# Fitting a nanobody to a helical face of an archaeal UBC core domain protein

How can a binder cover a surface that is both greasy and charged? The site on this target, an archaeal UBC core domain-containing protein, mixes aromatic and aliphatic side chains with lysine, arginine, glutamate and amides. Burying nonpolar surface is generally favorable, but polar groups that lose their water need new partners.

Target sequence: MSEKEIKRWQRSVTDEIIQEFSEKWIQVHPKHYAWKDRVKLEIEKILKYVNYLKQIQTRPWFRLFPEKNSRYNYLVWSGNLIVPERPEIDFEIKVLLTSEYPKVCPRCFAEESIVDYCGKIFLKNIWKQDGKKYVMICHEHMSNTRAWNERLSIAHFFIRQVWVWWAAQQNIIIQEFDKKQ

Starting nanobody (VHH, 125 residues): QVQLVESGGGSVQAGGSLRLSCAASGSPSDDFFFGWFRQAPGKEREGVAALTRSTRITYYANSVKGRFTVSLDNAKNTVYLQMNSLKPEDTALYYCAAFDLSDGTSSSADVFEYWGQGTQVTVSA

Modelled complex:
């Protein structure tokens, strides 16, 4: 994703877009009234953080949005992890919310190709969607489930947990990306 | 309820240093985000530096990168802005601002909920 596309996305985020996105892209869960309100909350917290980054004139390190067509009993969110100083370096991600969310922490998966750029991969869980493979990137074994409580959001999950893993990878990812040039 | 009080402003010659403090009253949660802003006369307020409490992630405007450092003392609930190699164009009223990601449902583009009164920094040639 280009720097121009990231800046355009940042500038396009408004209260009207939050409302439209909540209404248009909310996925129905078995307890749909609770999940509809919860999905709206999740979008609002993510956009609040993105607006914070916009106010301090800094580049986001992730994009995230709910998928239109959830399959099975999961809610799936799609996006990217982005190297802020090198926005041409990004990796597709999926975030899975089980039917027990928010009692159970989200799980984050990155496109399989990320393993070629990371120095360490702690989890080997593979998830497939539409013929594409994803590898779990969350450092769950390091205390993910102990730190989680049901009052937290996907935004908190990213800031508190995904960032820790992502920040640790950036130097190695940049080095491996530059080798392939 | 959180209140922010800045201190440490003053006058200094170009090339000098100042350290601003922003004390947060109350018990801010781990989900607090802090920002330093400045506004020069006749100009729009601009972000200078920011810090996320829980992860200590820092951000800097390009105009101050390498010269300014933001830090946090958790024990004192105080955010600092260390300003080195000051230039006359750094002259402005400096504000500390904050918000709690877990609080509020604001859909506004301006997410900062708490603002200090500001502290003046003047850099003479």
């Amino acid at each position: 994703m280009s720097e121009k596309e990231i800046k355009r996305w940042q500038r396009s985020v408004t209260d009207e877009i939050i409302q439209e996105f909540s209404e248009k892209w909310i996925q129905v869960h078995p307890k749909h009234y609770a999940w509809k309100d919860r999905v709206k909350l999740e979008i609002e917290k993510i956009l609040k953080y993105v607006n914070y980054l916009k106010q301090i004139q800094t580049r986001p390190w992730f994009r995230l949005f709910p998928e239109k067509n959830s399959r099975y009993n999961y809610l799936v969110w799609s996006g990217n992890l982005i190297v802020p100083e090198r926005p041409e370096i990004d990796f597709e991600i999926k975030v899975l919310l089980t039917s027990e969310y928010p009692k159970v922490c989200p799980r984050c998966f990155a496109e399989e190709s990320i393993v070629d750029y990371c120095g360490k991969i702690f989890l080997k869980n593979i998830w497939k969607q539409d013929g594409k493979k994803y590898v779990m990137i969350c450092h769950e074994h390091m205390s993910n489930t102990r730190a989680w409580n049901e009052r937290l959001s996907i935004a908190h999950f990213f800031i508190r947990q995904v960032w820790v893993w992502w920040a640790a990878q950036q130097n190695i990812i940049i080095q491996e990306f530059d080798k392939k040039q | 309820q959180v209140q922010l009080v800045e201190s440490g402003g003053g006058s200094v010659q170009a090339g000098g240093s100042l350290r601003l403090s922003c004390a947060a009253s109350g018990s801010p949660s781990d989900d607090f985000f802090f920002g330093w802003f400045r506004q020069a006369p006749g100009k729009e307020r601009e972000g200078v530096a920011a810090l996320t409490r829980s992860t200590r992630i820092t951000y800097y405007a390009n105009s101050v990168k390498g010269r300014f450092t933001v830090s946090l003392d958790n024990a004192k609930n105080t955010v600092y802005l260390q300003m080195n190699s000051l230039k006359p164009e750094d002259t402005a009223l400096y504000y500390c601002a904050a918000f709690d990601l877990s609080d509020g449902t604001s859909s506004s583009a301006d997410v900062f909920e708490y603002w200090g009164q500001g502290t003046q920094v003047t850099v003479s040639a």

All structures here were computed, and every verdict on binding is a prediction from a modeled interface, not a measurement. Numbering runs sequentially along each chain rather than following an antibody scheme.

In the starting model, the binder's F33, A50, Y59, F99, V111 and F112 surrounded target Y52, while binder D31 and E113 formed salt bridges with target R160 and K48, respectively. Each step altered the binder and was compared with the baseline, the best design up to that point.

## Step 1: V111N

With V111N in CDR3, predicted binding was weaker. The valine had rested against target K48, N51 and Y52. Asparagine kept the N51 contact and still hydrogen-bonded to target Q55, but left K48 and Y52, and hydrogen bonds from binder D100 and D110 disappeared. A polar amide probably made a poor cover for the tyrosine ring and the lysine's hydrocarbon stem. The change was dropped.

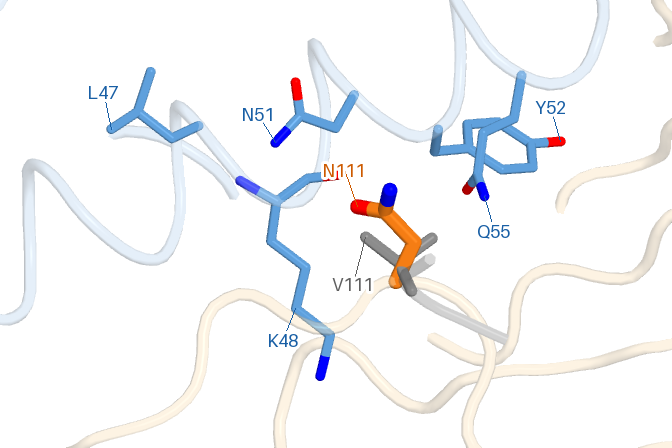
V111N near target K48, N51, Y52 and Q55, with the old side chain gray, the new one orange and target residues blue. Only one of the repeated predictions is pictured each time, with dashes for its possible hydrogen bonds; the text follows the consensus of the predictions, so the two can differ.

## Step 2: A109V

A109V, also in CDR3, was predicted to diminish binding. Alanine had only grazed target N51 and Q55. Valine gained a backbone hydrogen bond to Q55, but binder D100 lost its own to target K48. Branching close to the backbone may have strained the loop, although the contacts do not establish this. Alanine stayed.

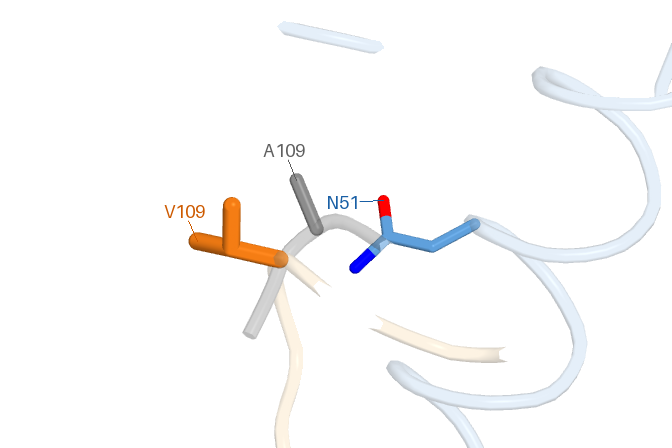
A109V beside target N51.

## Step 3: I57S/S107N

The I57S/S107N variant, altered in CDR2 and CDR3, was expected to be a far weaker binder. Binder I57 had leaned on target W163, whereas S107 had no lasting contact. The variant could not be placed reliably on the target. A hydroxyl may suit the tryptophan's surface poorly, but the asparagine could also have been responsible. Neither change was kept.

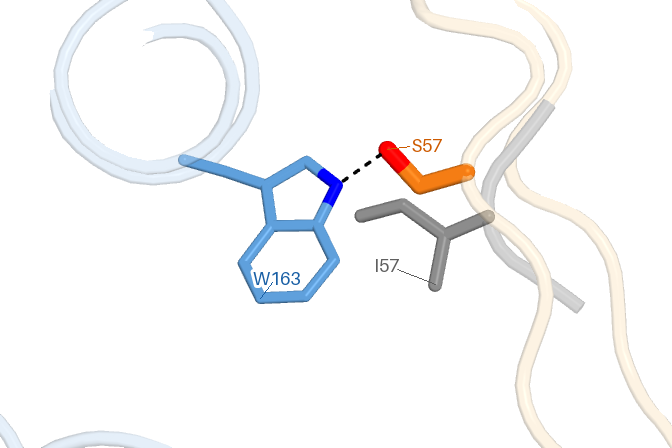
I57S beside target W163.

## Step 4: F99S/G104L

Predicted binding fell sharply with the CDR3 pair F99S/G104L. Binder F99 had lain against target K48 and Y52, and G104 had skimmed target K45. No trustworthy complex emerged. Serine removed a broad nonpolar surface, while leucine added bulk and restricted a flexible backbone position, so either could explain the result. The baseline stood.

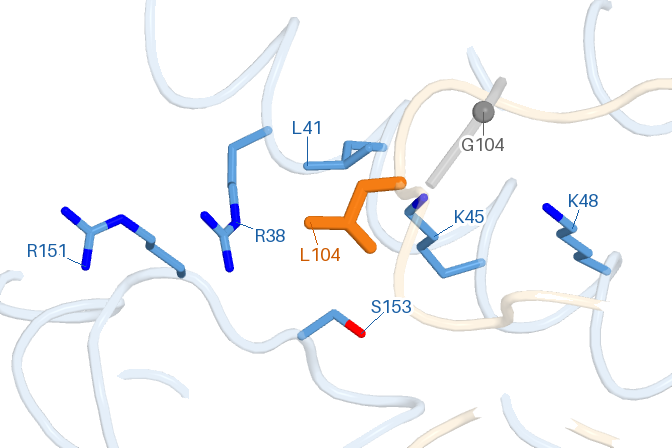
G104L laid onto the earlier design's pose, near target L41, K45, K48 and R151.

## Step 5: D110Q/F112H

D110Q/F112H, again in CDR3, was predicted to be severely damaging. Binder D110 had hydrogen-bonded to target Q55, and F112 had covered target Y52 and Q55. The variant's position on the target was uncertain. Histidine's smaller, more polar ring may have fitted poorly against the tyrosine, though its effect cannot be separated from the loss of the aspartate. Both changes were discarded.

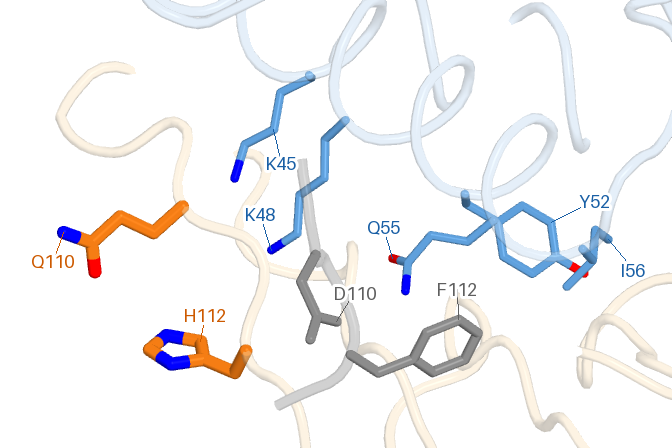
D110Q/F112H laid onto the earlier design's pose, near target K48, Y52, Q55 and I56.

## Step 6: S54V/T105V

S54V/T105V was predicted to boost binding. In CDR2, a glancing serine contact with target R160 became firm packing by valine. In CDR3, V105 touched target E44 and K48 only lightly. Binder L101 also reached target A155, and binder F112 reached target I56.

Long charged side chains have hydrocarbon stems that a valine can cover while leaving the charge in water. That may explain the gain, though neither change was tested alone. The pair entered the baseline.

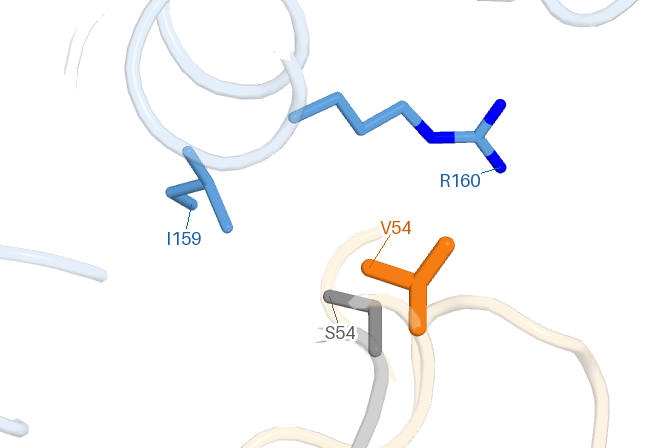
S54V beside target I159 and R160.

## Step 7: S108V

S108V in CDR3 left predicted binding about the same. Valine preserved serine's backbone hydrogen bond to target N51 and added packing against target E44 and L47. The binder's framework also gained hydrogen bonds to target Q55 and Q57. However, binder D100 and L101 lost contacts with target K48, and binder D110 lost its bond to Q55. Gains and losses apparently canceled, and serine remained.

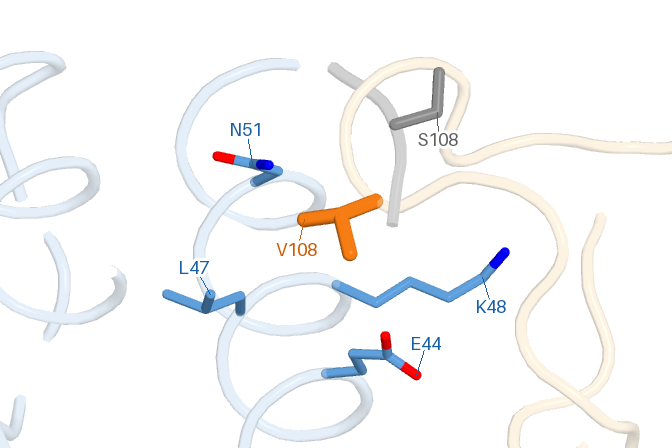
S108V among target E44, L47, K48 and N51.

## Step 8: F34Y/I57A

Predicted binding was stronger with F34Y/I57A. In CDR1, F34 had made no persistent contact, and tyrosine just brushed target Y52. In CDR2, alanine still met target W163, now joined by binder T55. Framework residues F37 and G47 engaged target I56 and Q57, respectively, while binder Y59 and F112 released I56.

The smaller side chain may have let the binder settle differently, but the credit belongs to the pair. Evidently isoleucine's bulk was not essential in this setting, so size alone is an unlikely explanation for step 3. Both changes were carried forward.

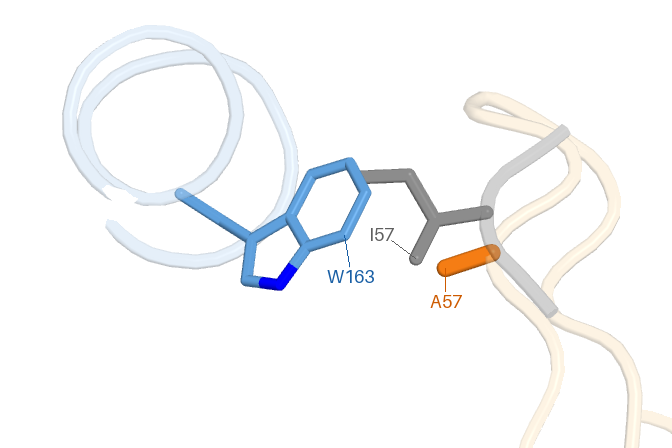
I57A beside target W163.

## Step 9: S108V

On the updated baseline, S108V was predicted to be advantageous. Here the CDR3 serine had lacked a stable contact. Valine supplied both the packing against target E44 and L47 and the backbone hydrogen bond to target N51, and binder V105 settled onto target E44, K45 and K48. Binder L101 lost its contact with K48, and binder D103 its bond to K45.

Compared with step 7, valine seems to have had more to add and less to disturb. A change's value can depend on the rest of the binder, and this time it was adopted.

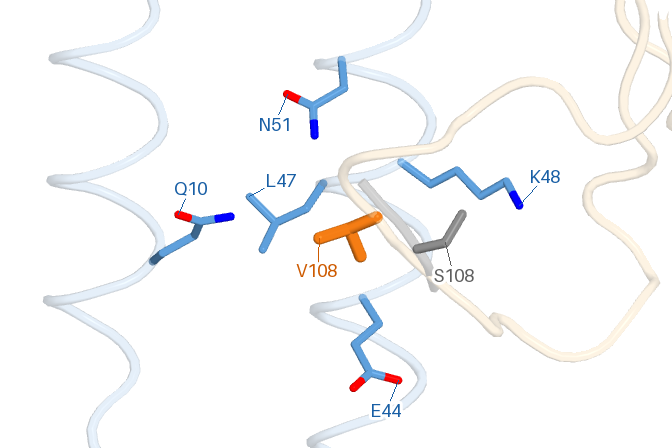
S108V near target E44, L47, K48 and N51, with the old binder laid onto the new pose.

## Step 10: D103Y

D103Y in CDR3 was predicted to be tolerated, with no clear gain. The aspartate had made only marginal contact with target K45. Tyrosine bonded to K45 through the backbone, and binder L101 added contacts with target K48 and H156. The ring itself found no packing partner, which may be why it brought no benefit. The baseline was unchanged.

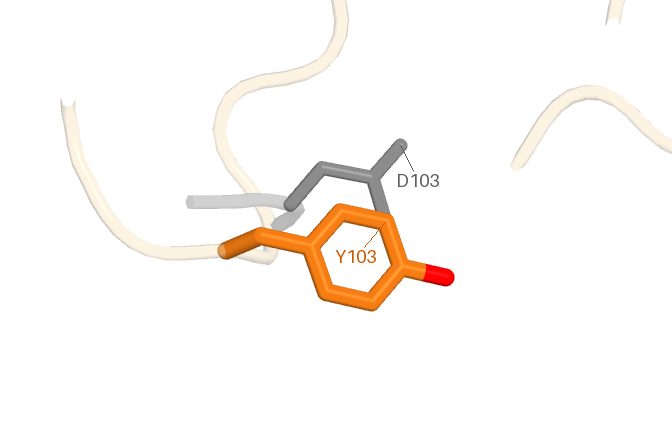
D103Y, with no target residue close enough to be drawn.

## Step 11: S102G/F112Y

The CDR3 variant S102G/F112Y was expected to be a much weaker binder. Binder S102 had lightly touched target K45 and H156, and F112 had pressed against target Y52. Modeling gave no dependable binding mode. Glycine may have loosened the loop, or the added hydroxyl may have been buried without a partner. As in step 5, a more polar ring at 112 accompanied a large loss, but again it was not the only change. The pair was rejected.

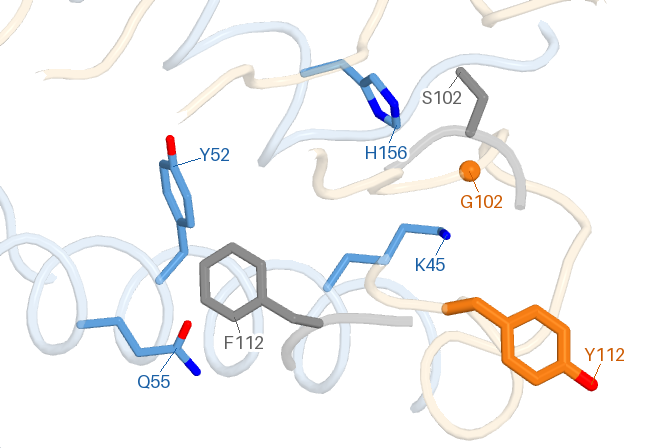
S102G/F112Y near target K45, Y52, Q55 and H156.

## Step 12: A109E

A109E made little difference to predicted binding. By now this CDR3 alanine had a backbone hydrogen bond to target Q55, and glutamate kept it without adding anything. The position seems to work through its main chain. Glutamate lacks valine's branching near the backbone, which could explain the contrast with step 2, although the baselines also differed. Alanine was retained.

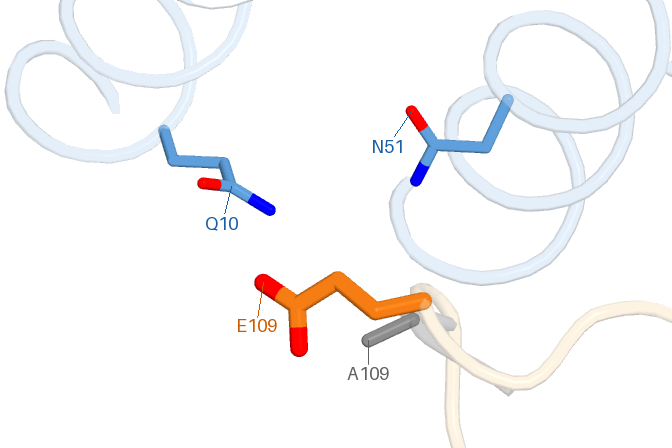
A109E near target Q10 and N51.

## Step 13: F33W

F33W in CDR1 was predicted to diminish binding greatly. Phenylalanine had nestled among target Y49, Y52 and I159, and with tryptophan no convincing complex was obtained. This change came alone, so the loss can be assigned to it. The larger indole probably did not fit a space that suited a single ring. Phenylalanine stayed.

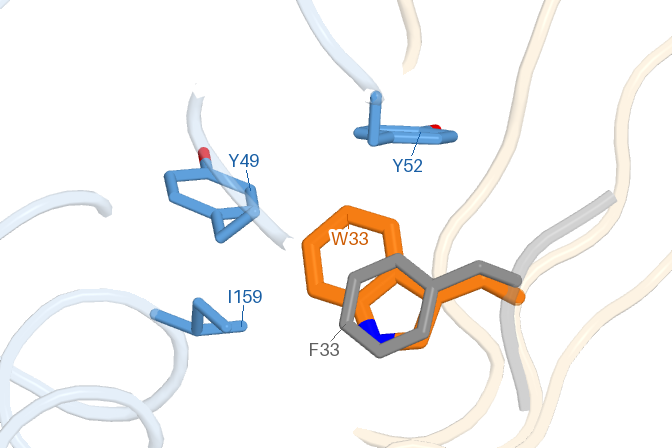
F33W among target Y49, Y52 and I159.

## Step 14: D31E/V108Y

Predicted binding was weaker for D31E/V108Y. In CDR1, glutamate preserved aspartate's contact with target H156 and its salt bridge to target R160. In CDR3, tyrosine reproduced valine's contacts with target E44, L47 and N51.

The differences lay elsewhere. Binder Y59, L101 and D103 gained contacts, but V105 slipped off target K45, and binder A109 and V111 lost backbone hydrogen bonds to target Q55 and K48, respectively. The bulky tyrosine may have displaced the loop, though the glutamate cannot be excluded. Neither was adopted.

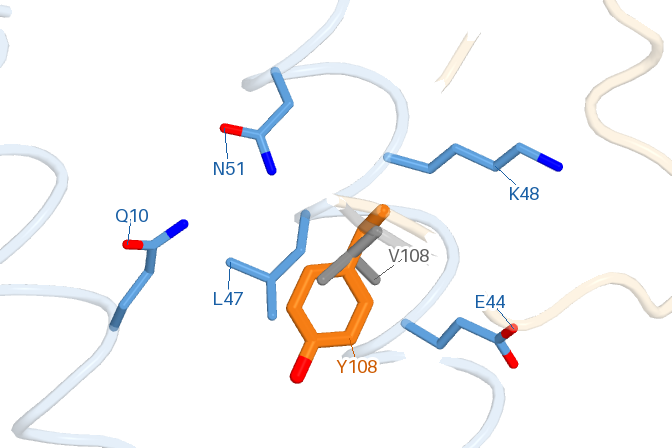
V108Y near target E44, L47, K48 and N51.

## Step 15: S102L/E113D

With S102L/E113D in CDR3, predicted binding held roughly steady. Leucine replaced serine's faint contacts with packing against target R151 and H156, and the shorter aspartate maintained the salt bridge to target K48. Meanwhile, framework residues E46 and G47 lost their hydrogen bonds to the target's Q55–Q57 stretch, perhaps offsetting the new packing. The baseline stood.

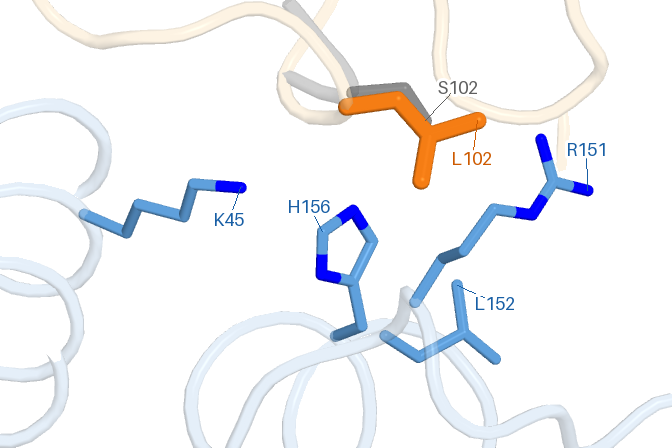
S102L near target K45, R151, L152 and H156.

## Step 16: D31S

D31S in CDR1 was predicted to be about neutral. Serine gave up the salt bridge to target R160 and exchanged packing against target H156 for a hydrogen bond to it. Exposed salt bridges often contribute little because water competes for both charges, and the new bond may have compensated. Aspartate was kept.

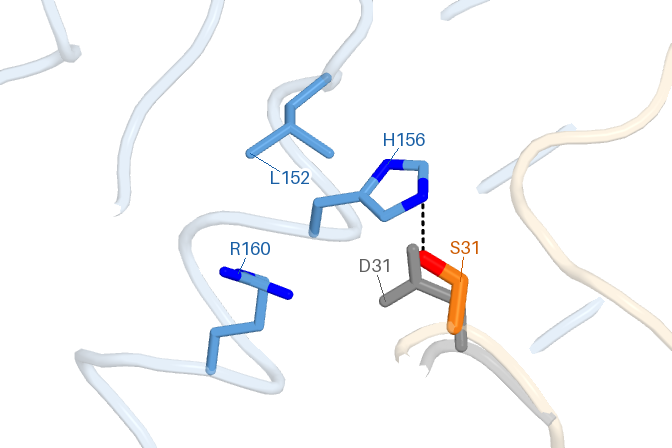
D31S near target L152, H156 and R160.

## What this target wants from a binder

The best design came from step 9 and carried F34Y/S54V/I57A/T105V/S108V. Its modeled interface was confident, and its predicted binding was far stronger than that of the starting nanobody.

Final sequence: QVQLVESGGGSVQAGGSLRLSCAASGSPSDDFFYGWFRQAPGKEREGVAALTRVTRATYYANSVKGRFTVSLDNAKNTVYLQMNSLKPEDTALYYCAAFDLSDGVSSVADVFEYWGQGTQVTVSA

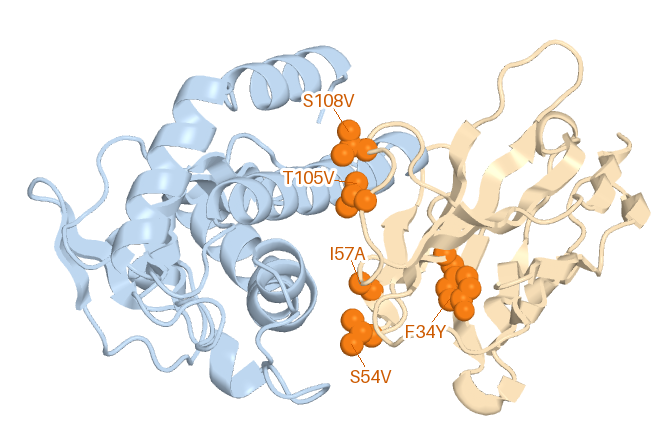
The whole final complex, with the target pale blue, the binder pale orange and side chains that differ from the start as orange spheres.

The predictions favor a close-fitting nonpolar core around target Y52, built from binder F33, A50, F99, V111 and F112. The direct evidence is for phenylalanine over tryptophan at 33 and valine over asparagine at 111. Keeping F99 and F112 is prudent, although they were changed only in pairs.

Around that core, the predictions favor compact nonpolar side chains: binder V54 against target R160, A57 against target W163, and V105 and V108 along the target helix bearing E44, L47 and K48. Only V108 was tested alone, and its benefit depended on the baseline. Y34 arrived together with A57.

Polar contacts completed the modeled interface. The CDR3 backbone bonded to target K45, K48, N51 and Q55, binder Y59 to target Y49 and W163, and the framework to target Q55 and Q57. Binder E113 paired with target K48, and binder K65 with target E85. Charge appeared optional at binder positions 31, 103 and 109.

The predictions argue against enlarging F33, making the core more polar, or placing valine at 109. They also caution against bulk that displaces CDR3, since a new contact was of little use when others were lost in exchange.